A glutamate on a strand of the target, a STAS domain-containing protein, stood out at this site: the starting nanobody made hydrogen bonds to both its backbone and its side chain. The strand led into a loop, and a helix lay alongside. All structures and binding effects described here were computed and would need confirming by experiment.

Target sequence: MQHHQEELTISAEETGLREVLVRISGELDIRTSSALLGALGTMLADDDVLLLRLDLSDVRFCDHAGLRALHALGEAAGPDRVRIVAAHSSVDTILRLCRIPAFLGHTPPNGDLPGPFGRPRAGVAERSREGT

Starting nanobody: EVQLVESGGGVVQPGGSLRLSCAASGFSISSYVMYWYRQAAGIERELIAAIATDGTTAYVDSVKGRFTISRDNSENTMYLQMNSLRAEDTGLYYCARYEYIISGDHVGKGYIWGQGTLVTVSS

Co-folded model of the target and the binder:
């Protein structure tokens, strides 16, 4: 069997004038980040593309290396060029573990946050609603 | 099968009007940015109008105020209303969309075209 069940799949479609929706599925980590950066970088280099909207709702695994790749893409592209419009819970989990409250326009859903030292305490989630 | 079929072209006098239709099958036009192109004899196809999924439209300067792009999602059909037609509007009119073709880190664009419908503006 030559199929790798842990592959990253990327598809894209233009949905707004100078906007591209990119659907990403599978696993986002050190093994898959080069292809992701290459494909998305090529789209961002097109002067007719102002915004990549990333749908990560089928990214069933994401680790710190995957997150670094997305951060690097956003930094290289410049402000307001890359935006996450949907995310799988695996993406929300790594963002919470890294204590990142917002990332490329995405805020993980409100809920009990894991404490840095284990289980959450009662009432902690209520104070985390106060974003700017 | 994904297909686009243009219709509504014809012969009109300067100042006249035509309405072109672009019937789509195999996909929903509500999910894509749709385009009208035209091609005059001896010239490359040129983009003239676009409509985004949210209804936002754009036009080249030569047709602004005279042409209107629209769509009817229930009929899966896009339209181009052409008013105040001029001799330089003569040409073959195509509707189009494109899709990205992604393989590894390589990205290309694949266009889907209709067959074209001929508009002739002659006095």
């Amino acid at each position: 069997m030559q199929h790798h069940q842990e592959e990253l799949t990327i598809s894209a479609e233009e949905t707004g004038l100078r906007e591209v929706l990119v659907r990403i599925s599978g696993e986002l980590d050190i093994r898959t980040s080069s292809a992701l950066l290459g494909a998305l970088g090529t789209m961002l280099a097109d002067d007719d593309v102002l915004l990549l909207r990333l749908d990560l709702s089928d990214v069933r695994f994401c680790d710190h290396a995957g997150l670094r790749a997305l951060h690097a893409l956003g930094e290289a592209a410049g402000p307001d060029r890359v935006r996450i419009v949907a995310a799988h819970s695996s993406v929300d989990t790594i963002l919470r573990l890294c204590r990142i409250p917002a990332f490329l326009g995405h805020t993980p859903p409100n809920g009990d946050l894991p404490g840095p030292f284990g289980r959450p305490r009662a009432g902690v989630a209520e104070r985390s609603r106060e974003g700017t | 099968e994904v297909q686009l079929v243009e219709s509504g072209g014809g012969v009109v006098q300067p100042g006249g009007s035509l309405r072109l239709s672009c019937a789509a099958s195999g996909f929903s036009i509500s999910s894509y940015v749709m385009y009208w192109y035209r091609q005059a004899a001896g010239i490359e196809r040129e983009l003239i109008a676009a409509i985004a999924t949210d209804g936002t439209t754009a036009y080249v300067d030569s047709v602004k105020g005279r042409f209107t792009i629209s769509r009817d999602n229930s009929e899966n059909t896009m339209y181009l209303q052409m008013n105040s037609l001029r001799a330089e509007d003569t040409g073959l009119y195509y509707c189009a969309r494109y899709e990205y073709i992604i393989s590894g880190d390589h990205v290309g664009k694949g266009y889907i075209w209709g067959q074209g419908t001929l508009v002739t503006v002659s006095s």

Residues are numbered sequentially along each chain, not by an antibody scheme.

## Round 1: V33Y

The V33Y variant showed greatly reduced predicted binding to the target. The binder's Val33, in CDR1, had made a backbone-to-backbone hydrogen bond with target Glu14 and nestled against Glu14, Thr15 and Gly16. With tyrosine there, no reliable complex emerged, probably because the ring could not fit where the backbones ran so close. The starting sequence remained the working design.

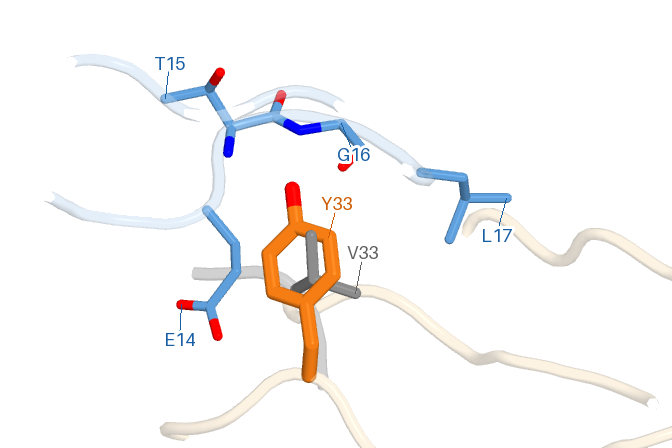
V33Y beside target Glu14, Thr15, Gly16 and Leu17, with the old side chain gray, the new one orange and target residues blue. These views use one predicted model apiece and draw its polar contacts as dashes; the text follows the consensus of the predictions, so the two can differ.

## Round 2: S31Y+A52V

The S31Y+A52V variant was predicted to lose much of its affinity. Ser31 in CDR1 had only grazed target Glu13, whereas Ala52 in CDR2 lay against target Gly16 and Leu17. The variant could not be placed with confidence and was dropped. Crowding at position 52 seemed plausible, but either larger side chain could have been responsible.

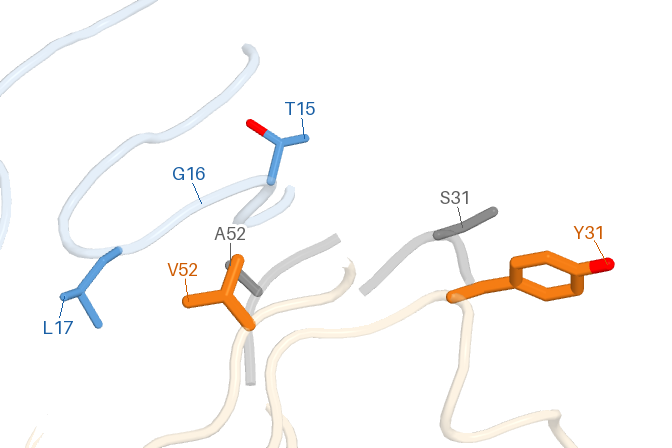
S31Y+A52V with target Thr15, Gly16 and Leu17.

## Round 3: Y100F

With Y100F, the binder was expected to bind far less tightly. Tyr100 in CDR3 had rested on target Ala12 and Val20, and removing just its hydroxyl left no convincing binding mode. That hydroxyl had no identified hydrogen bond to the target, so the contacts did not explain the loss. Tyrosine stayed.

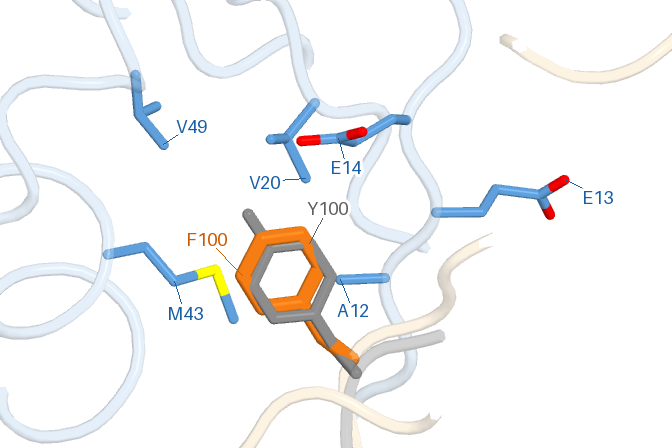
Y100F among target Ala12, Val20, Met43 and their neighbours.

## Round 4: T53S+A58E

With T53S+A58E, the modelled binder gripped the target better. In CDR2, Ser53 kept threonine's hydrogen bonds to the backbone of target Thr15 but gave up its packing there. Ala58 had scarcely reached target Leu17, while Glu58 lay against it and formed a salt bridge with target Arg18. Elsewhere, binder Tyr32 settled against target Glu13, and binder Tyr98 lost its hydrogen bond to Glu14. The new charge pair was an attractive explanation, though neither replacement was tested alone. Both entered the working design.

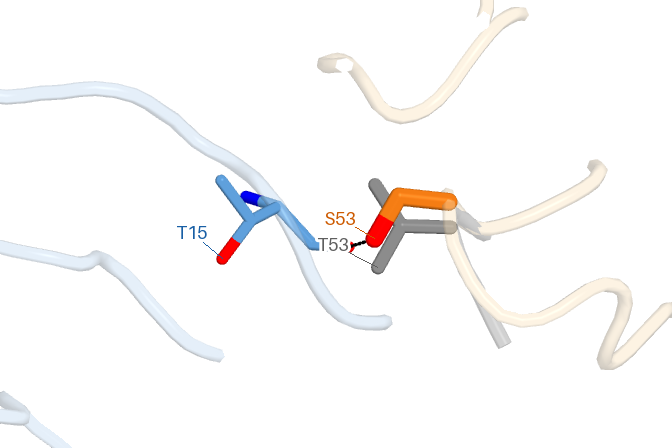
T53S next to target Thr15.

## Round 5: S53T+Y100R

The S53T+Y100R variant's predicted affinity sank far below that of the working design. Binder Ser53 had bonded to the backbone of target Thr15, and Tyr100 had covered target Ala12 and Val20; now no dependable complex was found. Since threonine had been accommodated at the start, suspicion fell on placing a charged arginine against that nonpolar patch. Neither replacement was kept.

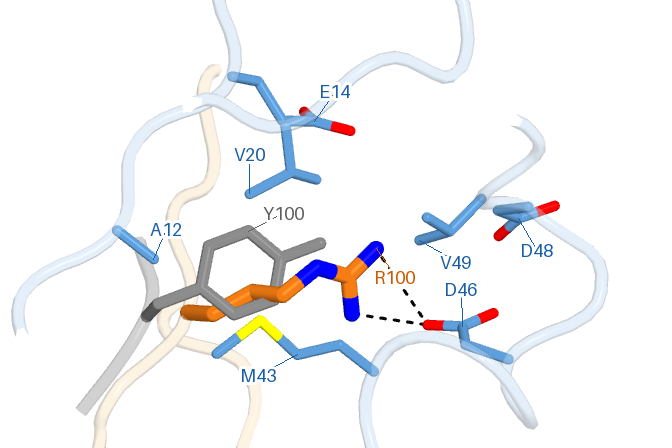
Y100R with target residues including Ala12, Val20, Asp46 and Asp48.

## Round 6: I102V

The I102V variant showed reduced computed binding. Ile102 in CDR3 had spanned target Ile10 and Ser11 on the strand and Met43 on the helix. Valine, one carbon smaller, held only Ile10, suggesting that the reach across to the helix mattered. Isoleucine was retained.

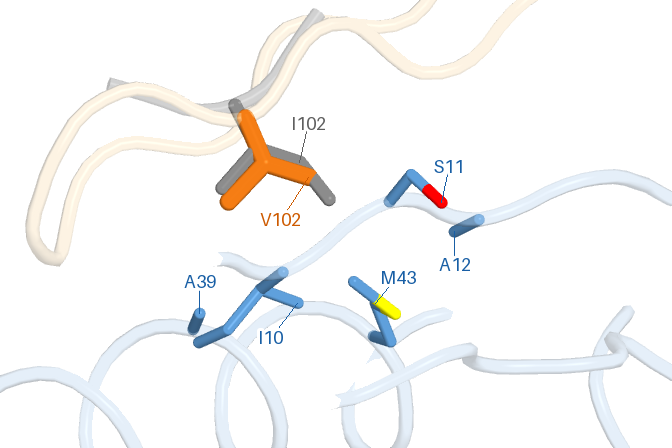
I102V near target Ile10, Ser11 and Met43.

## Round 7: Y100F

Tried again, now alongside Ser53 and Glu58, Y100F was predicted to cost a great deal of affinity. Where the binder's tyrosine had sat on target Ala12 and Val20, phenylalanine once more gave no trustworthy arrangement. The altered CDR2 evidently did not compensate, and the working design stood.

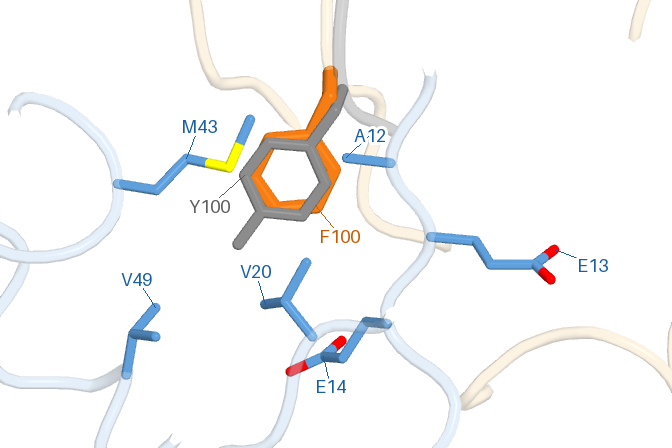
Y100F with target Ala12, Glu13, Glu14, Val20, Met43 and Val49.

## Round 8: D105L+V107I

With D105L+V107I, the binder was expected to bind less tightly. Both CDR3 positions faced the target helix. Asp105 had touched target Ala35 and Gly38, but leucine met only Ala35. Ile107 kept valine's contacts with target Ala39 and Met43 while trading Thr42 for Ile10.

Along the target strand, binder Val33 lost its backbone bond to Glu14 and its contact with Thr15, and Tyr32 left Glu13. In exchange, binder Tyr100 reached Glu13 and Tyr98 regained its bond to Glu14. Added bulk at the helix may have shifted the whole binder, and the pair was discarded.

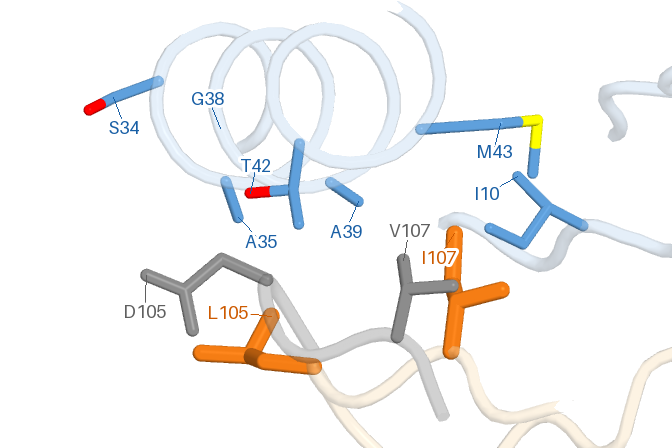
D105L+V107I with target Ile10, Ala35, Gly38, Ala39, Thr42 and Met43.

## Round 9: Y35F

With Y35F, the binder's predicted grip was much worse. Tyr35 in CDR1 had both leaned on target Glu14 and hydrogen-bonded to it. Phenylalanine lacks the hydroxyl for that bond, and the variant found no well-defined position, which pointed to the bond as an anchor. Tyr35 stayed.

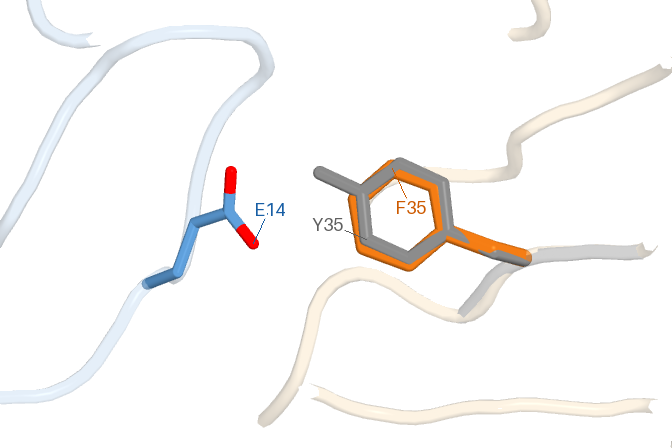
Y35F beside target Glu14, with the variant laid onto the earlier design's pose.

## Round 10: V33L+I102M

The V33L+I102M variant's computed affinity fell far below that of the working design. Binder Val33 had fitted along target Glu14 to Leu17, and Ile102 against Ile10, Ser11 and Met43. Exchanging these beta-branched residues for longer ones left no credible complex, so both were dropped. Crowding at position 33 would agree with round 1, but methionine's share could not be separated.

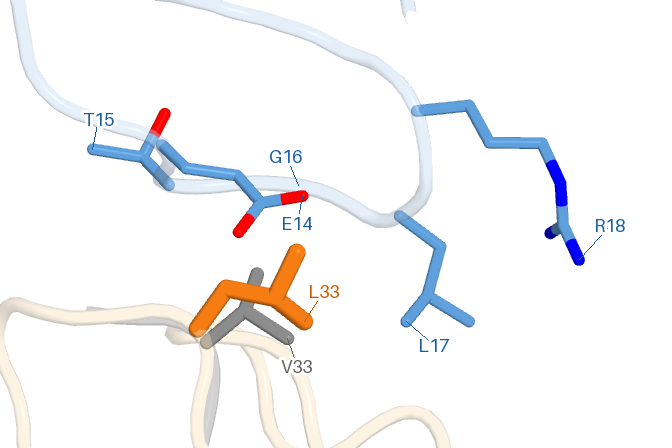
V33L along target Glu14 to Arg18, with the variant superposed on the earlier design's pose.

## Round 11: S53H+Y100I

The S53H+Y100I variant showed weaker predicted binding. The binder's His53 pressed against target Thr15 and still bonded to its backbone, but serine's backbone-to-backbone bond was gone. Ile100 kept tyrosine's contacts with target Ala12 and Val20 and added Glu13. Binder Tyr98 regained its bond to target Glu14, while Val33 lost its own, Tyr32 left target Glu13 and Asp105 left target Ala35. Poorer backbone pairing may have outweighed the gains, and neither replacement was carried forward.

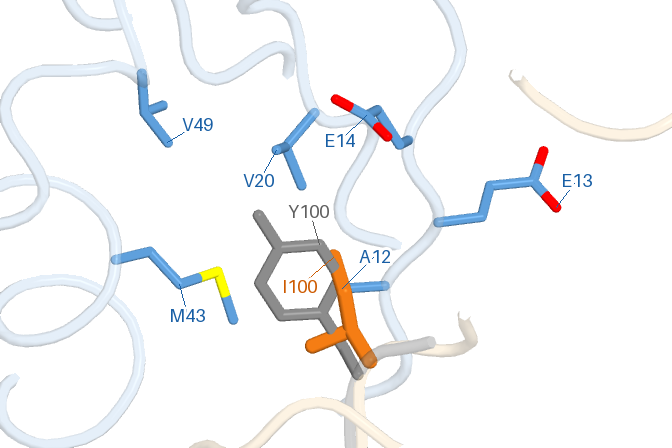
Y100I near target Ala12, Glu13 and Val20.

## Round 12: D105A

The D105A variant gained predicted affinity. Binder Asp105 had lain against target Ala35 and Gly38, whereas alanine touched only Gly38. With no contact added, the benefit perhaps came from removing a carboxylate, which is costly to shield from water, from a stretch of helix offering it no partner. Ala105 joined the working design.

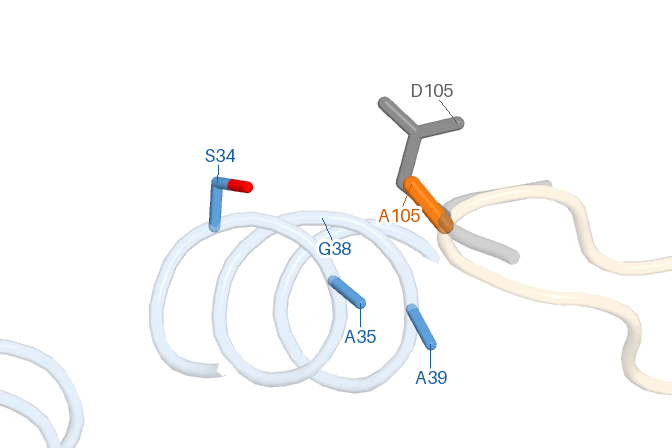
D105A facing target Ser34, Ala35, Gly38 and Ala39.

## Round 13: Y98I

With Y98I, the binder was expected to bind more tightly. Tyr98 in CDR3 had still rested against target Glu14, though without its original hydrogen bond, and isoleucine only brushed that residue. The contacts did not account for the gain, but the ring appeared dispensable. Ile98 was carried forward.

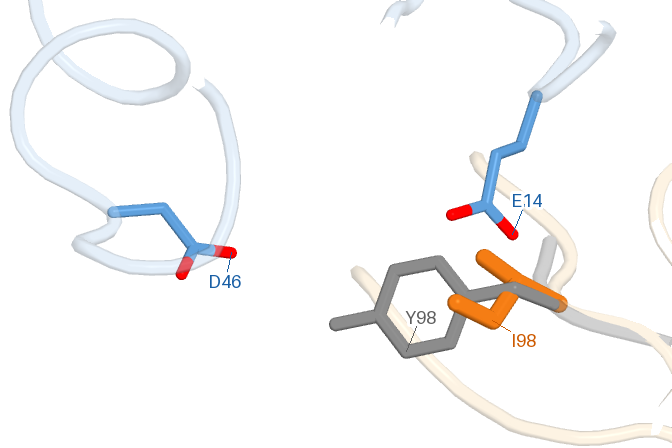
Y98I with target Glu14 and Asp46.

## Round 14: A105N

With A105N, the modelled binder gripped the target worse. In the working design, Ala105 now met both target Ala35 and Gly38, and asparagine did the same. The difference therefore seemed to lie in size or polarity, consistent with alanine's advantage over aspartate and with the weaker leucine-containing variant. Alanine stayed.

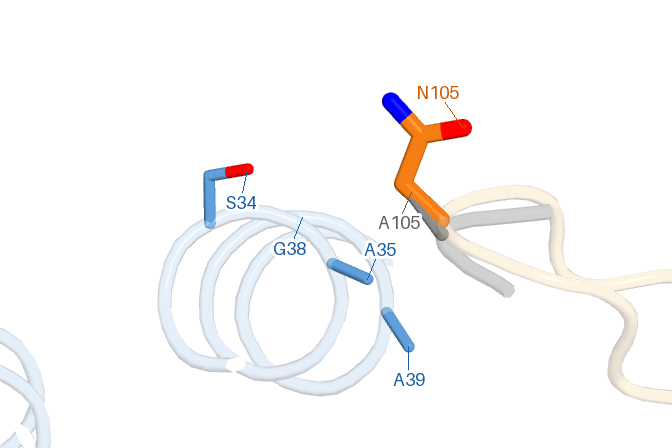
A105N against target Ser34, Ala35, Gly38 and Ala39.

## Round 15: Y32M

The Y32M variant's predicted affinity stayed about level with that of the working design. Methionine at this CDR1 position lay against target Glu13 as tyrosine had, suggesting that the contact needed no aromatic ring. With no clear gain, Tyr32 was kept.

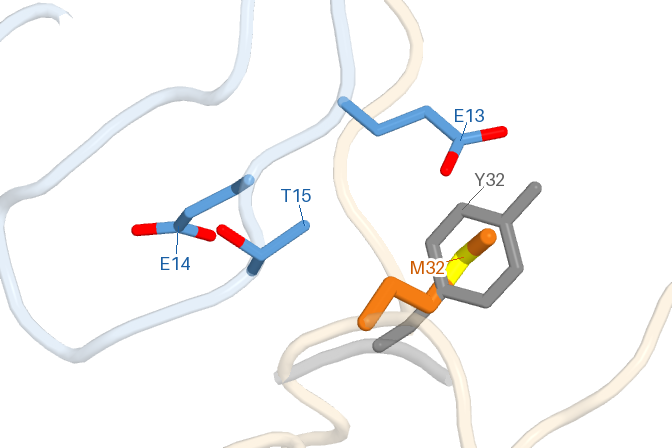
Y32M beside target Glu13, Glu14 and Thr15.

## What the target wanted

The best design carried T53S+A58E+Y98I+D105A and was predicted to bind far better than the starting nanobody.

Final sequence: EVQLVESGGGVVQPGGSLRLSCAASGFSISSYVMYWYRQAAGIERELIAAIASDGTTEYVDSVKGRFTISRDNSENTMYLQMNSLRAEDTGLYYCARIEYIISGAHVGKGYIWGQGTLVTVSS

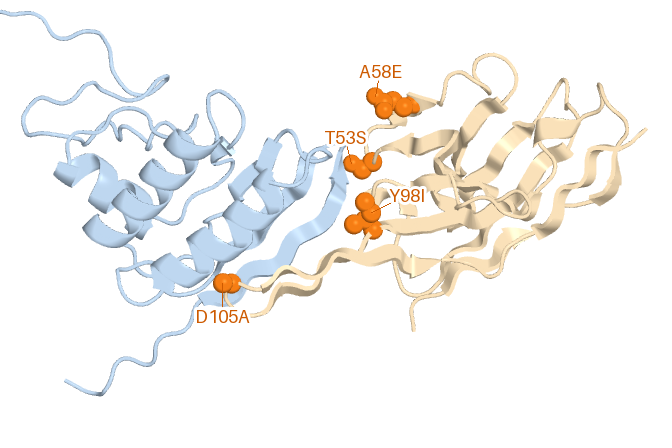
The final complex, with the target pale blue, the binder pale orange and the side chains of T53S+A58E+Y98I+D105A as orange spheres.

Along the target's strand, the predictions favored close backbone pairing, with binder Val33 bonded to Glu14 and Ser53 to Thr15, and the hydroxyl of Tyr35 also holding Glu14. At the target's loop, the favored design set Ala52 and Thr56 against Leu17 and offered Arg18 an acidic partner in Glu58, a replacement tested only together with Ser53.

In CDR3, they favored tyrosine at 100 over target Ala12 and Val20, isoleucine at 102 bridging strand and helix, a small nonpolar alanine at 105, and isoleucine over tyrosine at 98. Val107 remained against the helix, and Lys109, never varied, paired with target Asp46. Position 32 accepted tyrosine or methionine.

The predictions argued against enlarging binder Val33, removing the hydroxyl from Tyr35 or Tyr100, shortening Ile102, or placing a larger polar residue at 105. They also disfavored the bulkier pairs tried at 31 and 52 and at 105 and 107.